Biochemist: The target is an ABC transporter domain-containing protein from Veillonella.

Target sequence: MTMSNQVQISAATGTVPAIAVENIVVSFEQKDVLKGITWEVPTGAITTLIGPNGCGKSTLLKCITGSVKLINGTIYISGQKASSYSPRSLAQRMAFLPQSPEVPRDMVVEELIYCGRFPHQNWWRNTAGEDRKAVESAMAVTKTMHLRNQPVSSLSGGERQRVWIAMALAQEPDILLLDEPTTYLDINHQFEVMELLRRLNREQGLTVVMVLHELNQAARYSDQVAVLHQGHLAAMGNPKTVMTAELLKTVFSVESVIEEGPDNSPYIKIEGLVP

Starting minibinder: DEEKERKEFREIWKRYSSEFEKKWKELLKENNLEPSMELQFAAMFELYDEAKEEFKERLKERQ

Modelled complex:
């Protein structure tokens, strides 16, 4: 009798990746968007997807969250097929922050953050103490305690983003997925969010996966960068190895100079378009 | 009294949120959708609106 519950293990590392996708093919209206993606997200790392608009970044993230149907391929979360998780069990392991989700108009910050407890609540246990601790811890880490009684609708973009991260942290996930978490923020708030994510990763071991458009954010804050181009995985590795002048020319159609940035990360100076 | 109201709402919310998987499955069926994490937000916020309506009705009944 053959066991059906084999755990997916990385051939490269011999460990269970946080996420693995194998031969992912996706089409919309007869046009292939993802053309056979195989990719792994290491546990405990900050991993970032970058690439030109229309290359498949958001589509790949949406395959992982389940909102896009695969033509082919398999997705594993923590070594198990994604399809084997119930909504509750998946939410206990992985939290997803979409770009700018709408909330009920009168929802208060503490109420939204408390919604993150849904995967831990059940009819046979009193979880009120655990829930309060998780919500208060999330508010403390994200510096949102002083906002707790305000409507979400009244917050600045930076405050709103930290509140959403607090809600995700209240789920107590192992993996946090973020779709463009800094795109609409003022530059100081972009740094606040990125530093918060780095701290969560470094201090709590949170696995972080995000889509970013700003190349220097990806270079500065990522342990691993995956570059998508025309539906293919064009490169993957640490930022210094991956984010070269040649890659930027080939994939992003820009001329650049790569300099040494903070903490020995690359800093990309864009000089113009490729002719 | 504000603290009592918040505690009361949290108890109502706990009852509604226990129906999360049922609400999520209803959304899948009604919309012919595959399971996705995005639908958890829809299910959660629909349940929140229902819980808030019950809470408002309880407050009205005290007056």
């Amino acid at each position: 009798m053959t066991m059906s519950n084999q755990v997916q293990i990385s051939a490269a590392t011999g460990t269970v990746p946080a996420i693995a996708v194998e031969n992912i093919v996706v089409s919309f209206e007869q046009k292939d968007v993802l053309k056979g993606i195989t990719w792994e997200v290491p546990t405990g790392a900050i991993t970032t997807l970058i690439g030109p608009n229309g290359c498949g970044k958001s589509t790949l993230l949406k395959c992982i969250t389940g909102s896009v149907k695969l033509i082919n391929g398999t997705i594993y979360i923590s070594g198990q097929k994604a399809s084997s998780y119930s909504p509750r069990s998946l939410a206990q392991r992985m939290a997803f922050l979409p770009q700018s989700p709408e909330v009920p108009r009168d929802m208060v910050v503490e109420e939204l953050i408390y919604c993150g407890r849904f995967p831990h609540q059940n009819w046979w246990r009193n979880t009120a103490g655990e829930d309060r601790k998780a919500v208060e811890s999330a508010m403390a880490v994200t510096k949102t305690m002083h906002l707790r009684n305000q409507p979400v609708s009244s917050l600045s973009g930076g405050e709103r983003q930290r509140v959403w991260i607090a809600m995700a942290l209240a789920q107590e996930p192992d993996i946090l997925l973020l779709d463009e978490p800094t795109t609409y923020l003022d530059i100081n708030h972009q740094f606040e969010v990125m530093e918060l994510l780095r701290r969560l990763n470094r201090e709590q071991g949170l696995t972080v996966v995000m889509v970013l458009h700003e190349l220097n954010q990806a270079a500065r804050y990522s342990d691993q960068v995956a570059v998508l181009h025309q539906g293919h995985l064009a490169a993957m590795g640490n930022p210094k190895t991956v984010m070269t002048a040649e890659l930027l020319k080939t994939v992003f159609s820009v001329e650049s100079v790569i300099e040494e940035g903070p903490d020995n990360s690359p800093y990309i100076k864009i000089e113009g378009l490729v002719p | 009294d504000e603290e009592k109201e918040r505690k009361e709402f949290r108890e109502i919310w706990k009852r509604y949120s226990s129906e999360f998987e049922k609400k999520w499955k209803e959304l899948l069926k009604e919309n012919n959708l595959e399971p996705s994490m995005e639908l958890q937000f829809a299910a959660m916020f629909e349940l929140y609106d229902e819980a808030k309506e019950e809470f408002k009705e309880r407050l009205k009944e005290r007056q």

Structural biologist: Computation, not measurement, supplies every structure here and every verdict on whether binding rises, falls or holds.

Biochemist: What does M44Y do in the binder's second helix?

Structural biologist: It is predicted to weaken binding. M44 lies against target C115 and M167. Tyrosine adds a hydrogen bond to the C115 backbone and reaches target F118, but leaves M167, and binder W13 loses C115. The ring may crowd its neighbours. The starting design remains the baseline.

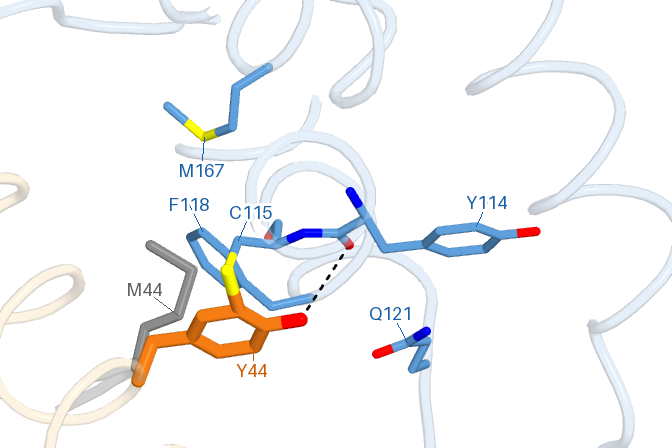
M44Y near target C115, F118 and M167, with the old side chain gray, the new one orange and target residues blue. These views use one predicted model apiece and draw its polar contacts as dashes; the text goes by what most predictions agree on, which may be fewer bonds.

Biochemist: How about W24V/M37T, one mutation in each helix?

Structural biologist: Computed binding goes down. V24 lacks tryptophan's contact with target P87. M37 spreads across target T65, L90, M94, A95 and F96 and makes a backbone hydrogen bond to T65; threonine keeps only F96. Both replacements seem too short, though their effects can't be separated.

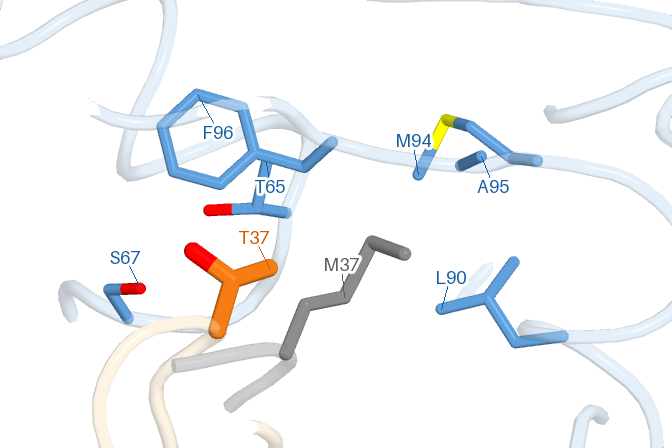
M37T with target T65, L90, M94 and F96.

Biochemist: And W13F/F41Y?

Structural biologist: This mutant outperforms in silico and becomes the baseline. F13 keeps tryptophan's contact with target C115 and adds F118. Y41 preserves the packing against target P98, W164 and M167, and gains a hydrogen bond to the F96 backbone, as its added hydroxyl allows. Either mutation could be responsible.

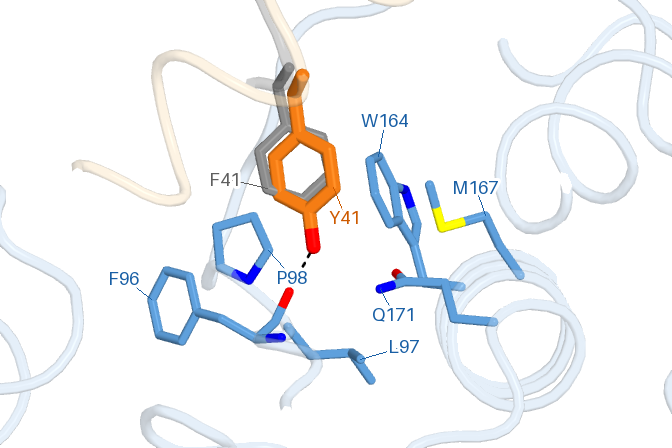
F41Y among target F96, P98, W164 and M167.

Biochemist: What happens with P35N, in the loop between the helices?

Structural biologist: It is predicted to boost binding, so it is carried forward. Proline only grazes target T65 and G66, whereas asparagine rests on target P87. Binder L33 now meets target S67 and K69, and binder N32 gains a backbone hydrogen bond with K69. Removing proline's constraint may let the loop settle closer.

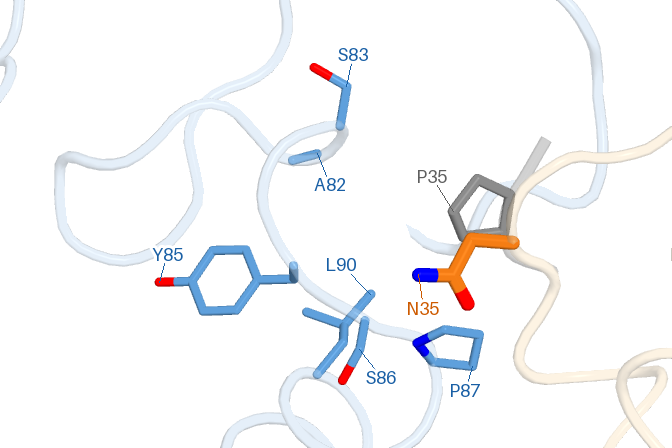
P35N near target P87 and L90.

Biochemist: What about N35H at that same position?

Structural biologist: Computed binding holds steady. Histidine gives up target P87 for G66 and L90, plus a hydrogen bond to the target's T65 backbone. It looks like an even trade, and the baseline keeps N35.

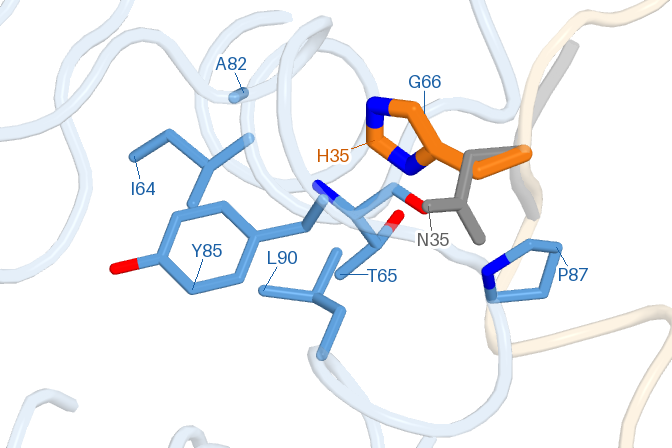
N35H with target T65, G66, P87 and L90.

Biochemist: How does M44A/Y48W fare in the second helix?

Structural biologist: The pair is predicted to strengthen binding and joins the baseline. A44 still touches target C115 and F118, though no longer M167. W48 retains tyrosine's hydrogen bond to target E111 and loses the one to the D106 backbone, but its broader ring covers target P104, D106, M107 and E111. Extra ring surface or relief of crowding might help; neither mutation is isolated.

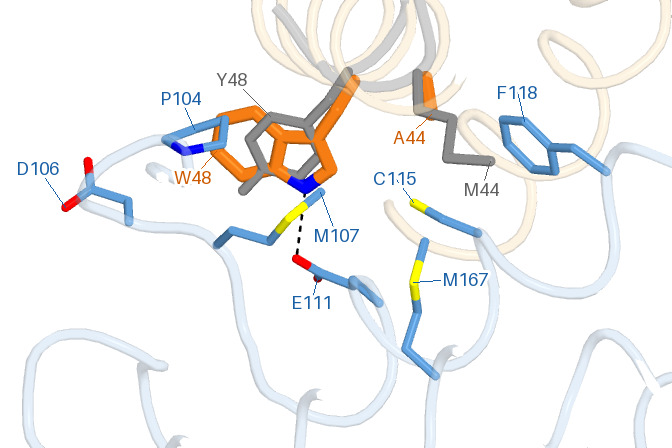
Y48W and M44A with target P104, M107, E111 and C115.

Biochemist: What comes of R10K/F13H in the first helix?

Structural biologist: Computed binding drops sharply. R10 forms a salt bridge with target E110 and a hydrogen bond to N149, while F13 nestles among target E111, Y114, C115 and F118. Neither replacement keeps a stable contact. Lysine preserves the charge but lacks arginine's hydrogen-bonding geometry, and histidine is probably too polar for that patch.

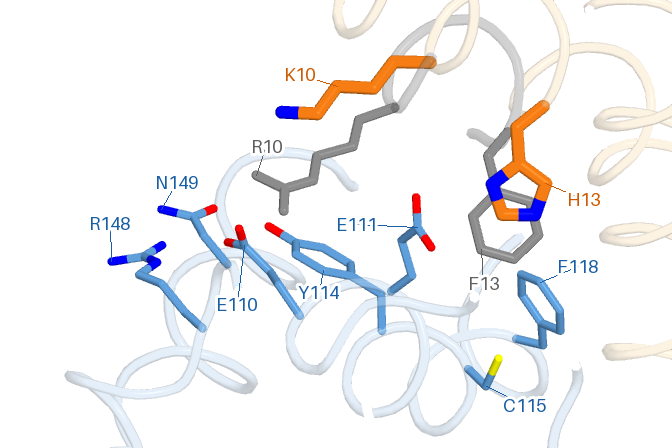
F13H and R10K near target E110, Y114, F118 and N149.

Biochemist: And M37L/Q40R, early in the second helix?

Structural biologist: It underperforms in silico. Leucine keeps methionine's contacts and adds target A91. Arginine also touches A91, but forfeits Q40's hydrogen bond to target Q171, and binder F20 and W24 lose target P119 and A91, respectively. I suspect the arginine, though this pair alone can't settle it.

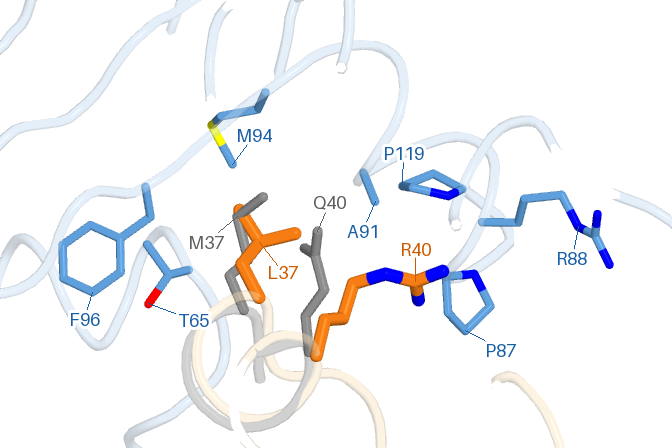
M37L and Q40R with target T65, A91, M94 and F96.

Biochemist: What about R10H/A44P?

Structural biologist: It is predicted to diminish binding severely. No reliable bound arrangement emerges, so the new contacts are unknown. Histidine probably can't replace R10's salt bridge to target E110, and proline could disrupt the helix where A44 meets target C115 and F118.

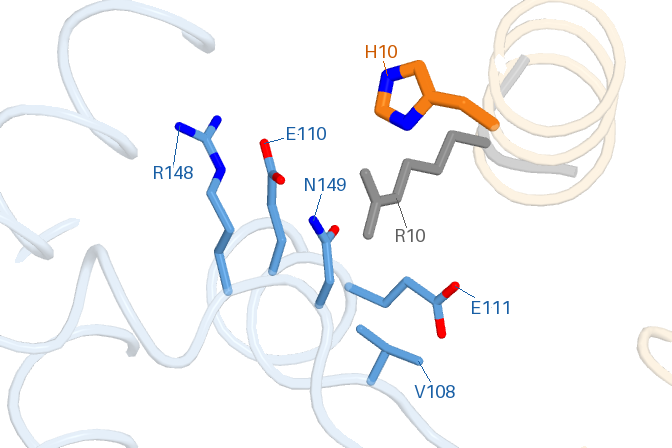
R10H, laid onto the baseline's pose, near target E110 and N149.

Biochemist: How does F20L/W48N turn out?

Structural biologist: It underperforms badly in silico, and the binder can't be placed with confidence. In the baseline, F20 rests on target F118 and P119, and W48 covers the patch around target P104 and M107. Replacing both rings with smaller groups plausibly removes too much packing surface.

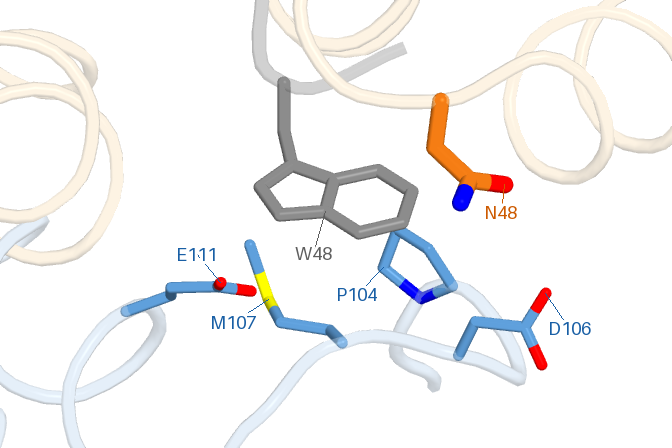
W48N, laid onto the baseline's pose, beside target P104, D106, M107 and E111.

Biochemist: What is the effect of W24H/M37L?

Structural biologist: Computed binding is about the same, so the baseline stays. W24 contacts target P87 and A91, whereas histidine just brushes P87. Leucine retains methionine's contacts and adds target L90 and A91, and binder N35 gains a hydrogen bond to the target's Y85 backbone. Those gains may offset the smaller ring.

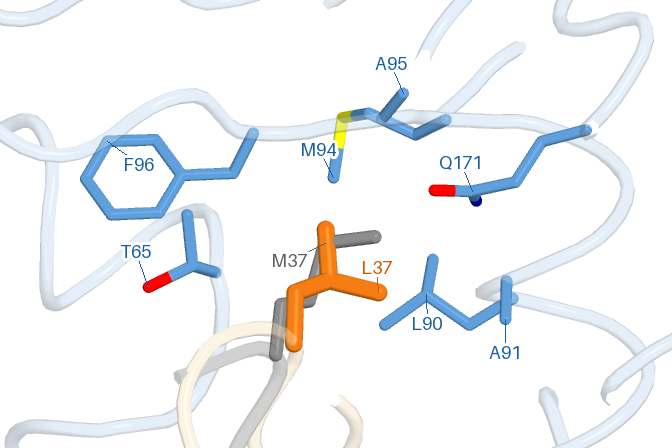
M37L among target T65, L90, A91, M94 and F96.

Biochemist: And S36R/A44I?

Structural biologist: That combination is predicted to weaken binding. R36 lies against target G66 and S67 but lacks serine's hydrogen bond to S67. I44 reaches no target residue beyond alanine's. In the first helix, binder R6 gains a salt bridge to target E111, while binder R10 loses its own to E110. Bulk at 44 might shift the helices, but either mutation could be at fault.

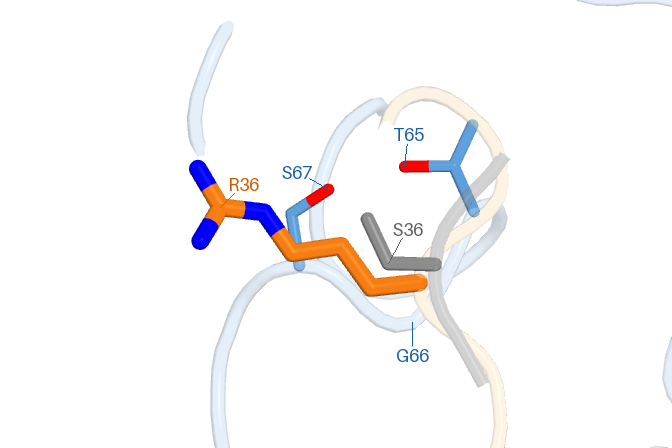
S36R beside target T65, G66 and S67.

Biochemist: What does R6L/S17D do in the first helix?

Structural biologist: Computed binding falls steeply. Leucine loses R6's contact with target N149. S17 touches target F118 and hydrogen-bonds to Q121, while aspartate only skims F118. A negative charge probably sits poorly beside that ring, and losing arginine near the acidic target E110 and E111 may also cost.

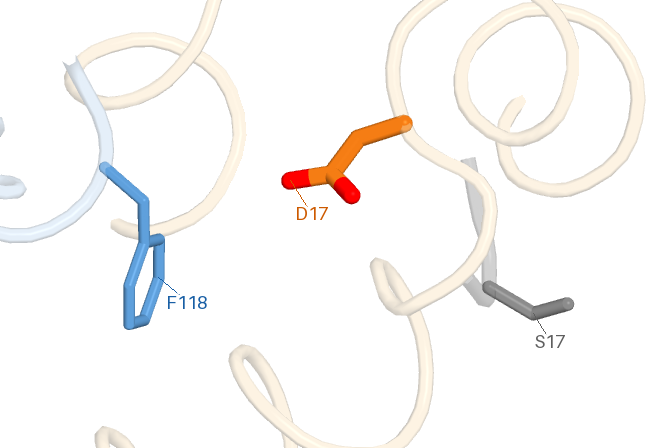
S17D near target F118, with the old binder laid onto the new pose.

Biochemist: How about L33M/M37F?

Structural biologist: It performs on a par with the baseline in silico and isn't kept. M33 holds target S67 but loses leucine's contact with K69. F37 extends methionine's packing to target L90, A91 and A95, yet lacks the backbone hydrogen bond to T65. Gains and losses appear to cancel.

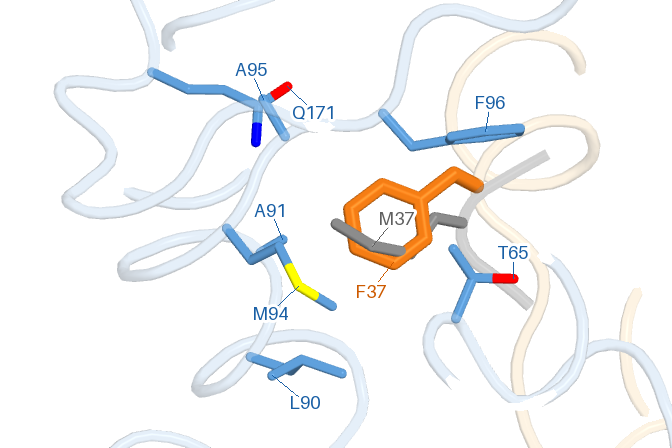
M37F with target T65, L90, A91, A95 and F96.

Biochemist: What happens with K52V, further along the second helix?

Structural biologist: It is predicted to diminish binding greatly, leaving no trustworthy model of the complex. K52 has no persistent target contact, so the interface doesn't explain this. Valine is a poorer helix former than lysine, but that cause is only a guess.

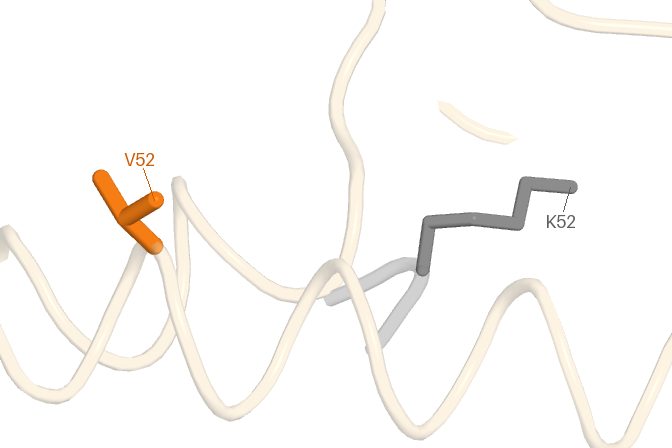
K52V, laid onto the baseline's pose, with no target residue close enough to draw.

Biochemist: And E38Q/F45H?

Structural biologist: Computed binding plunges, and the binder's placement becomes uncertain. In the baseline, E38 hydrogen-bonds to target S67 and touches F96, while F45 sits among target V103, P104, M107, L112 and W164. Glutamine could still hydrogen-bond, so polar histidine in that greasy pocket is the likelier, though unproven, cause.

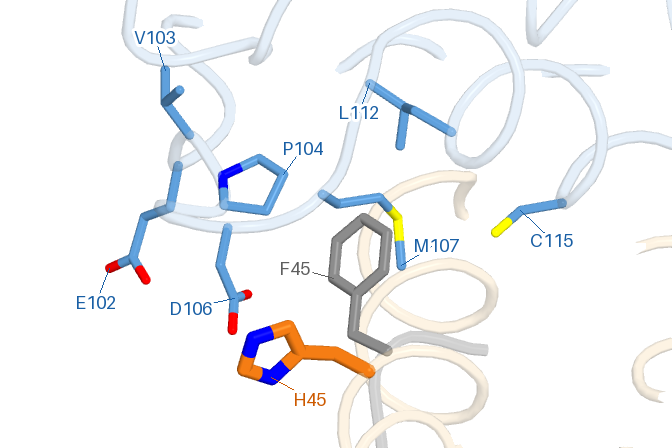
F45H near target V103, P104, M107 and L112.

Biochemist: What does M37L do alone?

Structural biologist: It is predicted to leave binding essentially unchanged, so M37 stays. Leucine keeps methionine's contacts, including the backbone hydrogen bond to target T65, and adds target L90 and A91, while binder F13 and S36 each lose some packing. This points to Q40R as the liability in the earlier pair.

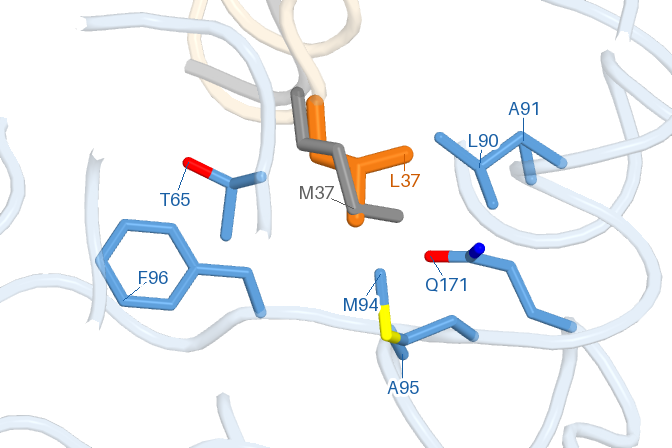
M37L with target T65, L90, A91, M94 and F96.

Biochemist: And F45I?

Structural biologist: The mutant underperforms in silico. Isoleucine keeps target P104 and M107 but misses V103, L112 and W164, which phenylalanine reaches. Being hydrophobic apparently isn't enough; the side chain also has to fill the pocket.

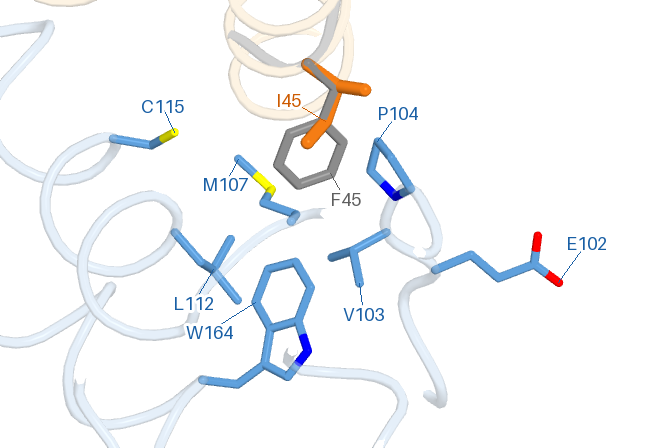
F45I with target V103, P104, M107, L112 and W164.

Biochemist: Which design comes out best overall?

Structural biologist: The one carrying W13F/P35N/F41Y/M44A/Y48W. It is predicted to bind far more strongly than the starting design, and its interface is modelled with confidence.

Final sequence: DEEKERKEFREIFKRYSSEFEKKWKELLKENNLENSMELQYAAAFELWDEAKEEFKERLKERQ

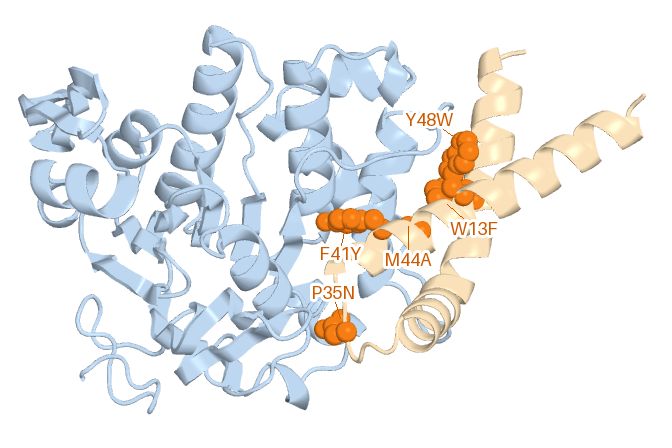
The final complex, with the target pale blue, the binder pale orange and side chains that differ from the start as orange spheres.

Biochemist: So what does this target want from a binder?

Structural biologist: The predictions favor aromatic side chains across its hydrophobic surface. In the binder's second helix, F45 fills the pocket by target V103, L112 and W164, W48 covers target P104 and M107, and Y41 combines packing with a hydrogen bond to the target's F96 backbone. In the first, F13 and F20 both rest against target F118. Binder position 37 suits a sizeable hydrophobic residue, with methionine, leucine and phenylalanine all tolerated, while alanine at 44 appears sufficient.

Around that core, they favor binder R10 paired with target E110, and neutral hydrogen-bonding residues at binder 17, 36 and 40, facing target Q121, S67 and Q171. Asparagine or histidine is preferred to proline at binder 35.

They disfavor tyrosine at binder 44, isoleucine at 45 and valine at 52. On the weaker evidence of paired mutations, also avoid polar replacements at binder 13, 45 and 48, aspartate at 17, threonine at 37, arginine at 40 and proline at 44. Extra contacts alone don't guarantee better computed binding, especially when established ones are lost.